A nanobody against the signal transduction protein TRAP, mutant by mutant

The target is the bacterial signal transduction protein TRAP: MYIVTNRIKMKKGFAEKFAPMFTKGGALQEMKGFIKVETWNIQDIEDNDELHVNMWWETLEDFEVWKNSDAFKQAHNRGDSSKDQGESPMLGSEIVVAKVETTTE

The starting nanobody, numbered sequentially along its chain, is: QVQLVQSGGGLVQAGGSLRLSCAASVRISDLLLIGWYRQAPGKQRELVADIDSDAGADYADSGKGRFTISRDNAKNTVYLQMNRLKPEDTAVYYCHALAFGFDLFEAWGQGTQVTVSS

Backbone model:
């Protein structure tokens, strides 16, 4: 079992606004091997917000199928958007992949 | 690549109305959020209104009560109806979309000038 986390930095105040959008029902929740998605609003940060979008997958292969089916994944190519001098609420992101080795409940 | 194509701006006298349109190259029901920002000369771009996949709308105070955001999923288009326009509403209006995939993605429209004369 694997956890894939997107660590998203955003302008202050936006983590609460955007968190519900990541846990709405949709195509992700119907993918083979998808277990759950959960958002974490990281506490004790002064200058910005940080939202962690955590996805649990049975296998990395199942995650890769979803990742490669993502219609928007190449949208980072720009060309048309005005770039921004602080207009976007997003400041950056980082992906972390972890294998769950042990669990207790 | 998500593309957002805008239309509907122009020059209007104070008290008038305009309707902005934003057509998306993908189904707007697949977007987390789509809406409008505006940028007046010398100012930073600010939110005007947005609408989520469940048709929940959010409005900035500057246009609340005068502006209405709506969507037509069959046409992949979002509309901003702007009524009782004021000279202070003069700006370039940008369509903006957020989508969730492996990463969070942003797309911006090309911008539409709205000019409100007194």
């Amino acid at each position: 079992m694997y956890i894939v986390t997107n660590r998203i930095k955003m302008k202050k105040g936006f983590a609460e606004k955007f968190a519900p959008m990541f846990t709405k029902g949709g195509a992700l929740q119907e993918m083979k091997g998808f277990i759950k998605v959960e958002t974490w609003n990281i506490q004790d940060i002064e200058d910005n917000d940080e939202l962690h979008v955590n996805m649990w997958w049975e296998t990395l292969e199942d995650f890769e199928v979803w990742k490669n089916s993502d219609a928007f994944k190449q949208a980072h190519n720009r060309g048309d958007s005005s770039k921004d001098q602080g207009e976007s609420p997003m400041l950056g992101s980082e992906i972390v992949v972890a294998k769950v080795e042990t669990t207790t409940e | 690549q998500v593309q957002l194509v805008q239309s509907g701006g122009g020059l209007v006298q104070a008290g008038g109305s305009l309707r902005l349109s934003c057509a998306a190259s993908v189904r707007i029901s697949d977007l987390l959020l789509i809406g409008w920002y505006r940028q007046a000369p010398g100012k930073q771009r600010e939110l005007v209104a947005d609408i989520d996949s469940d048709a929940g709308a959010d409005y900035a105070d500057s246009g609340k009560g005068r502006f209405t955001i709506s969507r037509d999923n069959a046409k992949n288009t979002v509309y901003l109806q702007m009524n009782r326009l004021k000279p202070e509403d003069t700006a370039v209006y940008y369509c903006h979309a957020l989508a969730f995939g492996f990463d969070l993605f942003e797309a911006w429209g090309q911008g539409t000038q709205v000019t409100v004369s007194s």

Every structure and outcome here is computed rather than measured, with each effect judged by comparing predicted interfaces.

The first mutant carries Leu98→Pro and Phe105→Leu in the nanobody's CDR3, and is predicted to be damaging relative to the starting design, which serves as the reference. In the reference, Leu98 rests against the target's Phe18 and Met90, and Phe105 against its Phe72 and His76. The mutant cannot be placed reliably, so its contacts are unknown. Proline may distort the loop and leucine offers less surface than a ring, but their effects cannot be separated.

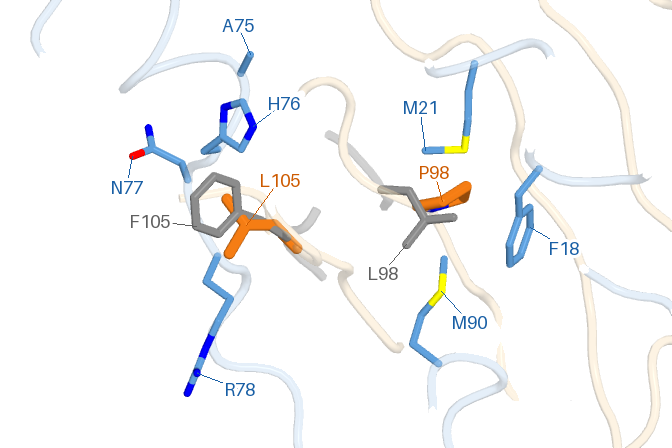
Phe105→Leu and Leu98→Pro, with old side chains in gray, new ones in orange, and target residues including Phe18, His76 and Met90 in blue. The close-ups each come from a single predicted structure, whose polar contacts are dashed; some don't hold up in repeat predictions, and the text doesn't count them.

Leu98→Gln with Phe100→Leu is predicted to be severely damaging. The original Phe100 sits among the target's Phe22, Val53 and Trp66, a hydrophobic setting well suited to an aromatic ring. No dependable arrangement emerges for the mutant. Shrinking that ring while making position 98 polar plausibly weakens the loop's hydrophobic footing.

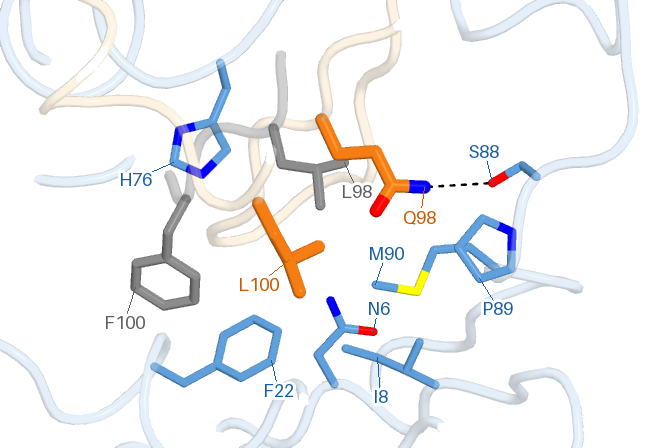
Phe100→Leu and Leu98→Gln beside target Ile8, Phe22, Pro89 and Met90.

Together, Asp52→Glu and Ser53→Gly in CDR2 and Phe105→Trp in CDR3 are predicted to be tolerated, with no clear gain, so the reference stays. The nanobody shifts, and residue 52 moves its salt bridge from target Lys24 to Lys17, while residue 53 remains peripheral. Trp105 lies against target Gln74 and His76, and the nanobody's Phe100 loses target Trp66. The new contacts appear roughly to offset the lost ones.

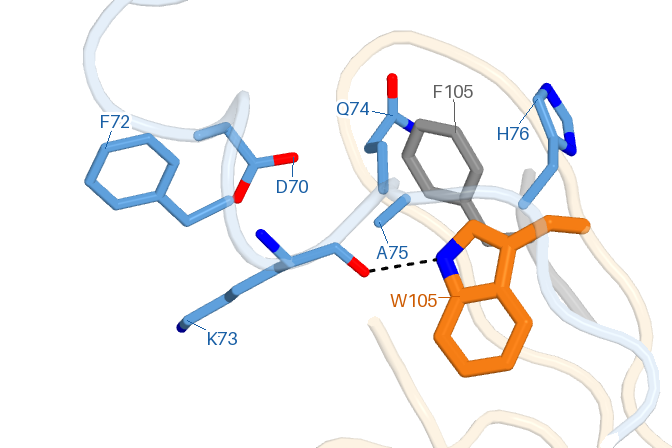
Phe105→Trp with target Phe72, Gln74 and His76.

The combination of Leu98→Lys, Gly101→Lys and Phe105→Trp is predicted to be highly damaging. Gly101 originally just brushes target Trp66 and Asp70, and the mutant's position is too uncertain to interpret. Since Trp105 appeared in a tolerated mutant, suspicion falls on the lysines, which put charge at a hydrophobic site and bulk in place of a flexible glycine.

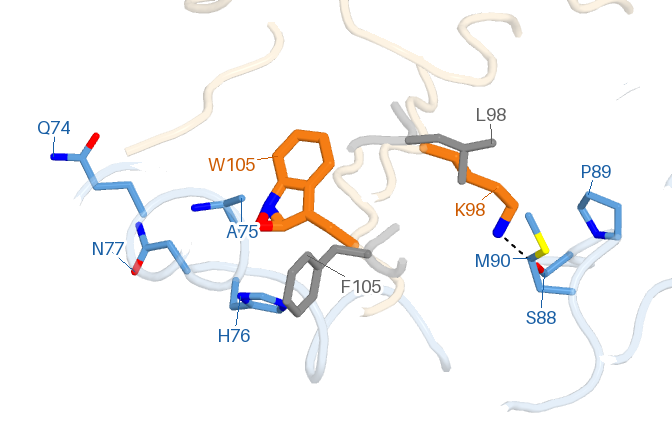
Phe105→Trp and Leu98→Lys near target Ala75, His76, Pro89 and Met90.

A mutant with Leu32→Ala in CDR1, Asp52→Glu and Phe102→Arg is predicted to be damaging. In the reference, Leu32 meets target Met21 and Phe22, while Phe102 nestles among target Phe63, Lys67 and Ile95. Arginine may be a poor match for that largely nonpolar site with its neighboring lysine, although no trustworthy complex is available to confirm this or clear the other substitutions.

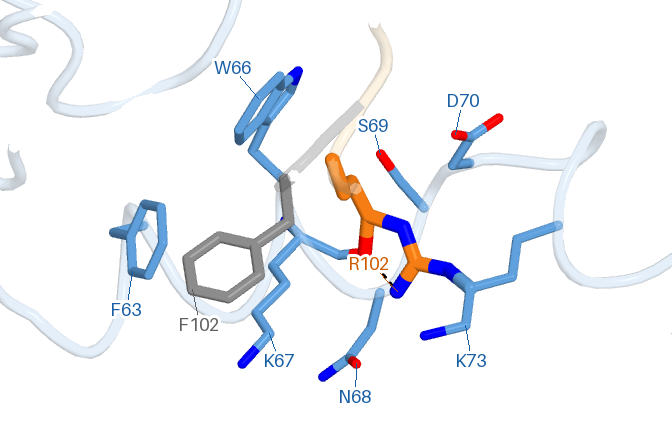
Phe102→Arg alongside target Phe63, Trp66, Lys67 and Asp70.

On its own, Asp103→Ile in CDR3 is predicted to be tolerated, but it makes little difference and is not kept. The aspartate only grazes target Asn6, Asp70, Ser93 and Ile95, whereas isoleucine settles against Ile95. Elsewhere, the salt bridge from nanobody Asp54 to target Lys24 disappears, perhaps cancelling the hydrophobic gain.

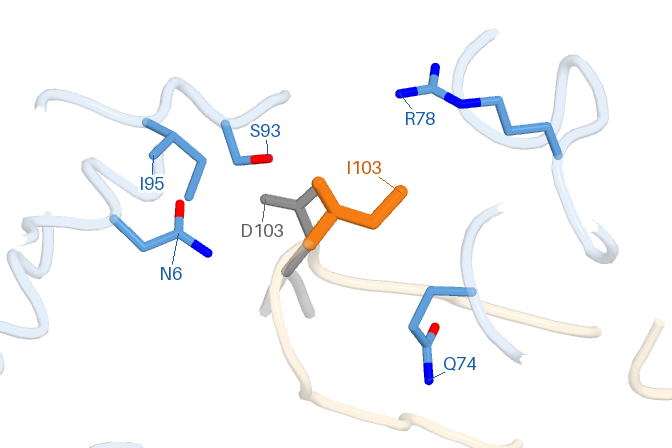
Asp103→Ile with target Asn6, Ser93 and Ile95.

Val26→Phe in CDR1 is predicted to be advantageous, and this mutant becomes the reference. Both side chains contact target Phe72, so the partner is unchanged. The likely benefit is that a larger, aromatic side chain covers the target's ring more fully than valine can.

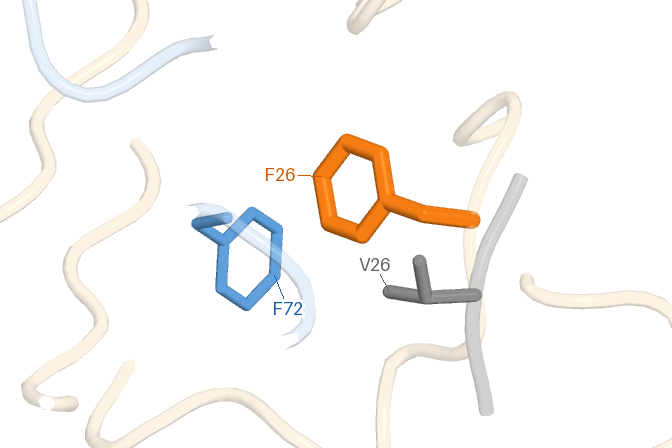
Val26→Phe next to target Phe72.

Leu33→Ile, also in CDR1, is predicted to be tolerated and essentially neutral. Either isomer lies against target Phe18 and Met21, suggesting that this patch cares little about where a side chain of this size branches. The reference keeps leucine.

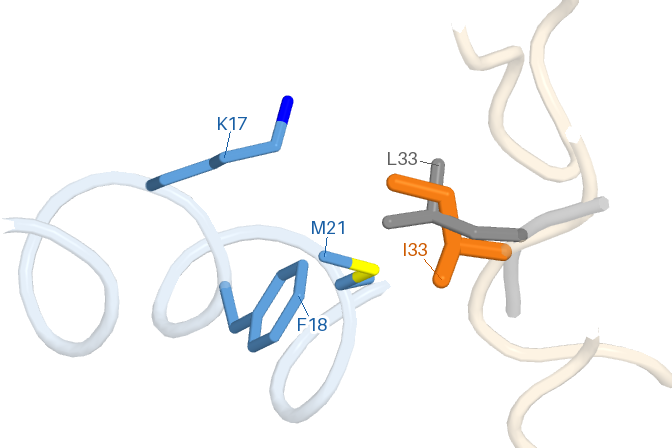
Leu33→Ile beside target Lys17, Phe18 and Met21.

The CDR3 pair Ala99→Val and Leu104→Val is predicted to be advantageous, and both join Phe26 in the reference. Residue 99 stays on target Phe72 with a larger side chain, while residue 104 keeps target Met90 and trades Ile8 for Phe22. Nearby, Phe100 gains target Phe18 and Met21, and Phe102 gains target Trp66. Some contacts lapse: nanobody Asp30 with target Phe72, Leu32 with target Met21, and Gln39's hydrogen bond to target Glu87. The loop seems to seat better overall, though neither valine can be credited alone.

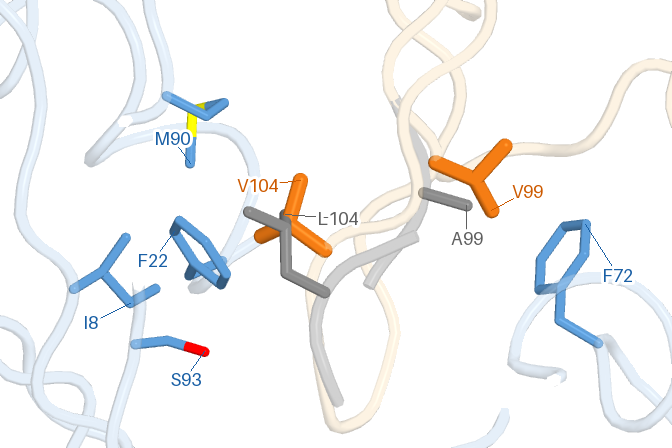
Leu104→Val and Ala99→Val with target Ile8, Phe22, Phe72 and Met90.

Against this new reference, Phe100→Trp with Phe105→Leu is predicted to be strongly damaging. Trp100 keeps target Phe22 but leaves Phe18 and Met21 for Leu28, Val53 and Trp66. Leu105 touches target His76 and Arg78 as well as Ala75, the partner of Phe105 in this reference, and nanobody Asp52 loses target Met21. Reaching more residues evidently need not mean fitting them better.

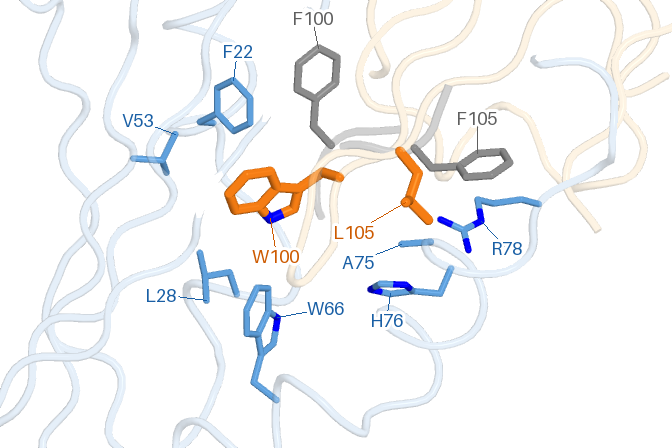
Phe100→Trp and Phe105→Leu among target Phe22, Val53, Trp66, Ala75 and His76.

Combining Leu31→Val, Leu33→Trp and Phe100→Leu is predicted to be damaging. Residue 31 withdraws from target Lys24, Trp33 reaches target Pro89 as well as Phe18, and Leu100 retains only target Phe22. The nanobody shifts, bringing its Leu32 onto target Met21 and Phe22 but breaking Asp52's salt bridge to target Lys24 and Arg45's backbone hydrogen bond to target Glu87. Both added and removed bulk could contribute.

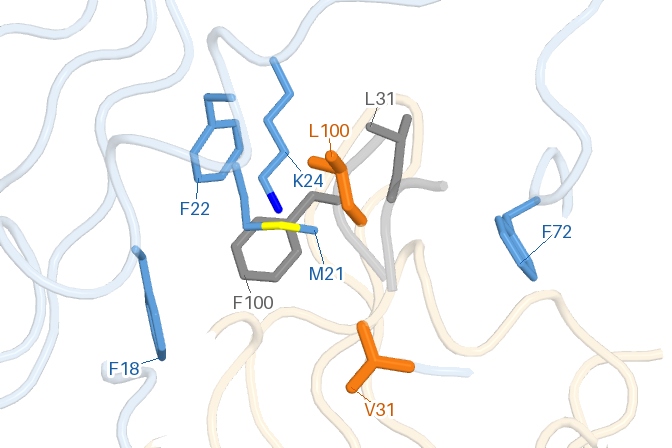
Phe100→Leu and Leu31→Val near target Phe18, Met21, Phe22 and Lys24.

Phe100→Trp alone is predicted to be damaging. Tryptophan again gives up target Phe18 and Met21, now lying against Asn6, Phe22 and Val53. The nanobody's Leu32 and Leu33 pick up contacts around target Met21 without making up the loss. The larger ring probably cannot occupy phenylalanine's niche. Because the earlier pairing with Phe105→Leu fared worse still, that leucine seems to carry an additional cost.

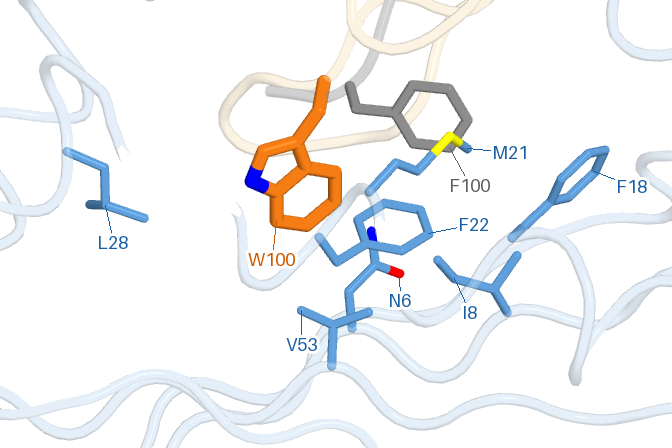
Phe100→Trp with target Asn6, Phe18, Met21, Phe22 and Val53.

The consecutive substitutions Val104→Leu, Phe105→Leu and Glu106→Gln are predicted to be severely damaging. Leu104 regains target Ile8, Leu105 only skims target Ala75 and His76, and Gln106 preserves the hydrogen bond to target Ser88. Nanobody Asp103 loses its hydrogen bond to target Ser93. These modest changes do not fully explain so large a decline, and the lost negative charge may also matter.

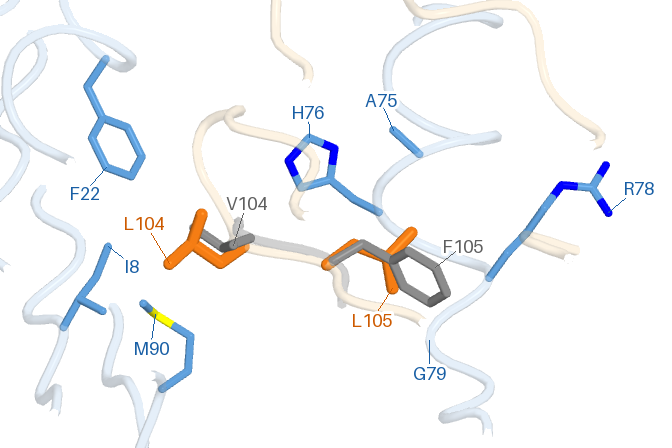
Val104→Leu and Phe105→Leu beside target Ile8, Phe22, Ala75 and Met90.

In CDR2, Asp54→Tyr is predicted to be damaging. Aspartate forms a salt bridge with target Lys24, whereas tyrosine leans on that lysine and hydrogen-bonds to the backbone of target Gly25. Farther away, nanobody Val99 moves from target Phe72 to Ala75, and Phe102 picks up target Phe72. The result suggests that this site is better served by an opposite charge than by a neutral ring.

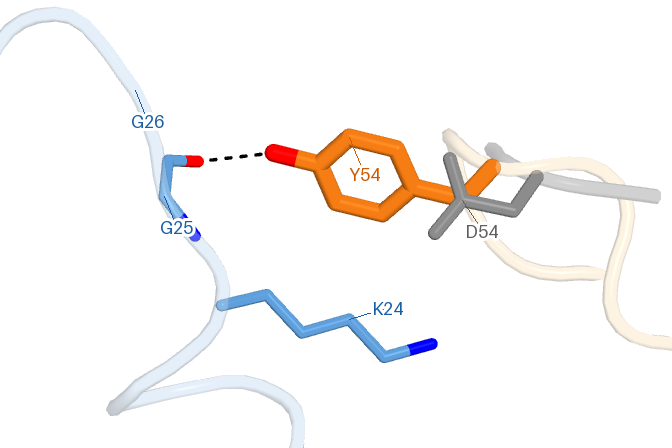
Asp54→Tyr with target Lys24, Gly25 and Gly26.

Leu32→Arg with Glu106→Thr is predicted to be highly damaging. Leu32 has only a glancing contact with target Met21, and arginine forms a hydrogen bond to that residue's backbone. The shorter Thr106 loses the bond to target Ser88. Nanobody Asp103 also loses its bond to target Asn6, although Phe105 gains target Arg78. The weakened polar contacts, the charge near a hydrophobic patch, or both could be responsible.

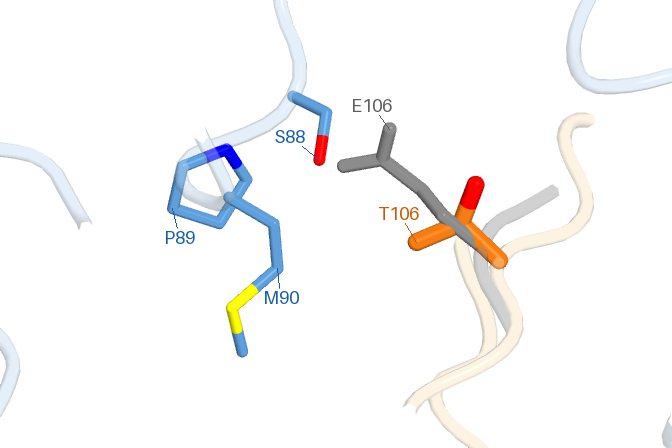
Glu106→Thr near target Ser88, Pro89 and Met90.

The mutant bearing Leu32→Phe, Phe100→Val and Glu106→Leu is predicted to be strongly damaging. It has no reliable placement, so only the old contacts offer clues. Valine is probably too small to span target Phe18, Met21 and Phe22, and leucine's side chain cannot hydrogen-bond to target Ser88. The part played by Phe32 is unknown.

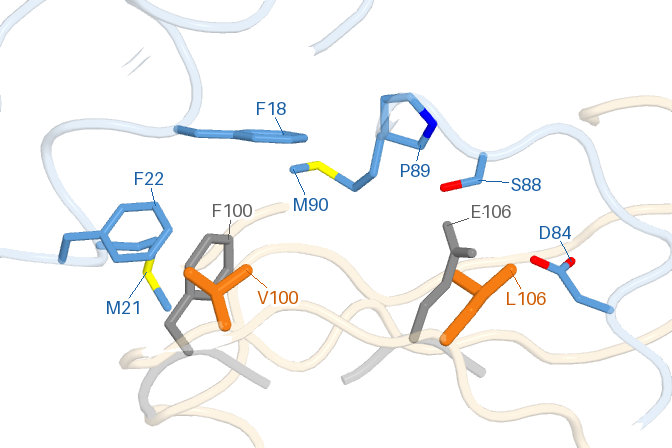
Phe100→Val and Glu106→Leu with target Phe18, Met21, Phe22 and Ser88.

Ser53→Gly, Phe102→Tyr and Phe105→Met together are predicted to be advantageous, and all enter the reference. Gly53 gives up a marginal contact with target Lys24. Tyr102 keeps the backbone hydrogen bond to target Asn6 and the contacts with Phe63, Trp66, Lys67 and Ile95, while exchanging Met55 for Phe72. Met105 extends from target Ala75 to Phe72 and His76, perhaps because its flexible chain follows the surface closely. Fuller enclosure of Phe72 is a plausible explanation, but no substitution is isolated.

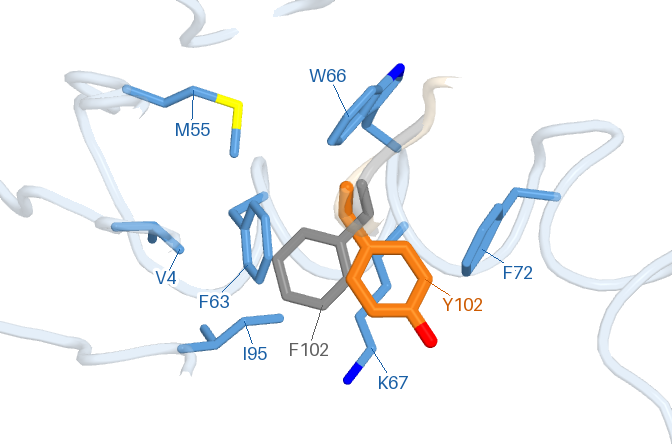
Phe102→Tyr among target Met55, Phe63, Trp66, Lys67, Phe72 and Ile95.

This mutant is the best design overall, carrying Val26→Phe, Ser53→Gly, Ala99→Val, Phe102→Tyr, Leu104→Val and Phe105→Met. It is predicted to be far better than the starting nanobody, with an interface modelled at moderate confidence.

Its sequence is: QVQLVQSGGGLVQAGGSLRLSCAASFRISDLLLIGWYRQAPGKQRELVADIDGDAGADYADSGKGRFTISRDNAKNTVYLQMNRLKPEDTAVYYCHALVFGYDVMEAWGQGTQVTVSS

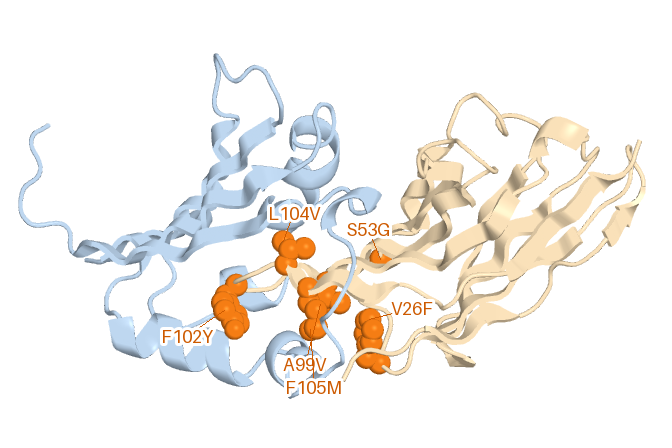
The whole final complex, with the target in pale blue, the nanobody in pale orange, and side chains that differ from the start as orange spheres.

The predictions favor a binder whose largely hydrophobic CDR3 carries the interface. Leu98, Phe100 and Val104 cover the target patch formed by Phe18, Met21, Phe22 and Met90, helped by leucine or isoleucine at binder position 33. An aromatic residue at 102 suits the site around target Phe63, Trp66 and Ile95. Val99 and Met105 are favored beside target Phe72 in the combinations tried, and phenylalanine at binder position 26 helps on its own.

Around this core, the predictions favor acidic binder residues: Asp50 and Asp58 opposite target Lys17, Asp52 and Asp54 opposite target Lys24, and Glu106 hydrogen-bonded to target Ser88. Asp103 bonds to target Asn6 and Ser93, although isoleucine is tolerated there in the starting design.

The clearest things to avoid are tryptophan at 100 and tyrosine at 54, each predicted to be damaging alone. Smaller residues at 100, proline or polar residues at 98, arginine at 102, leucine at 105, and replacements of Leu32 or Glu106 appear only in damaging combinations, so the predictions argue against them with less certainty.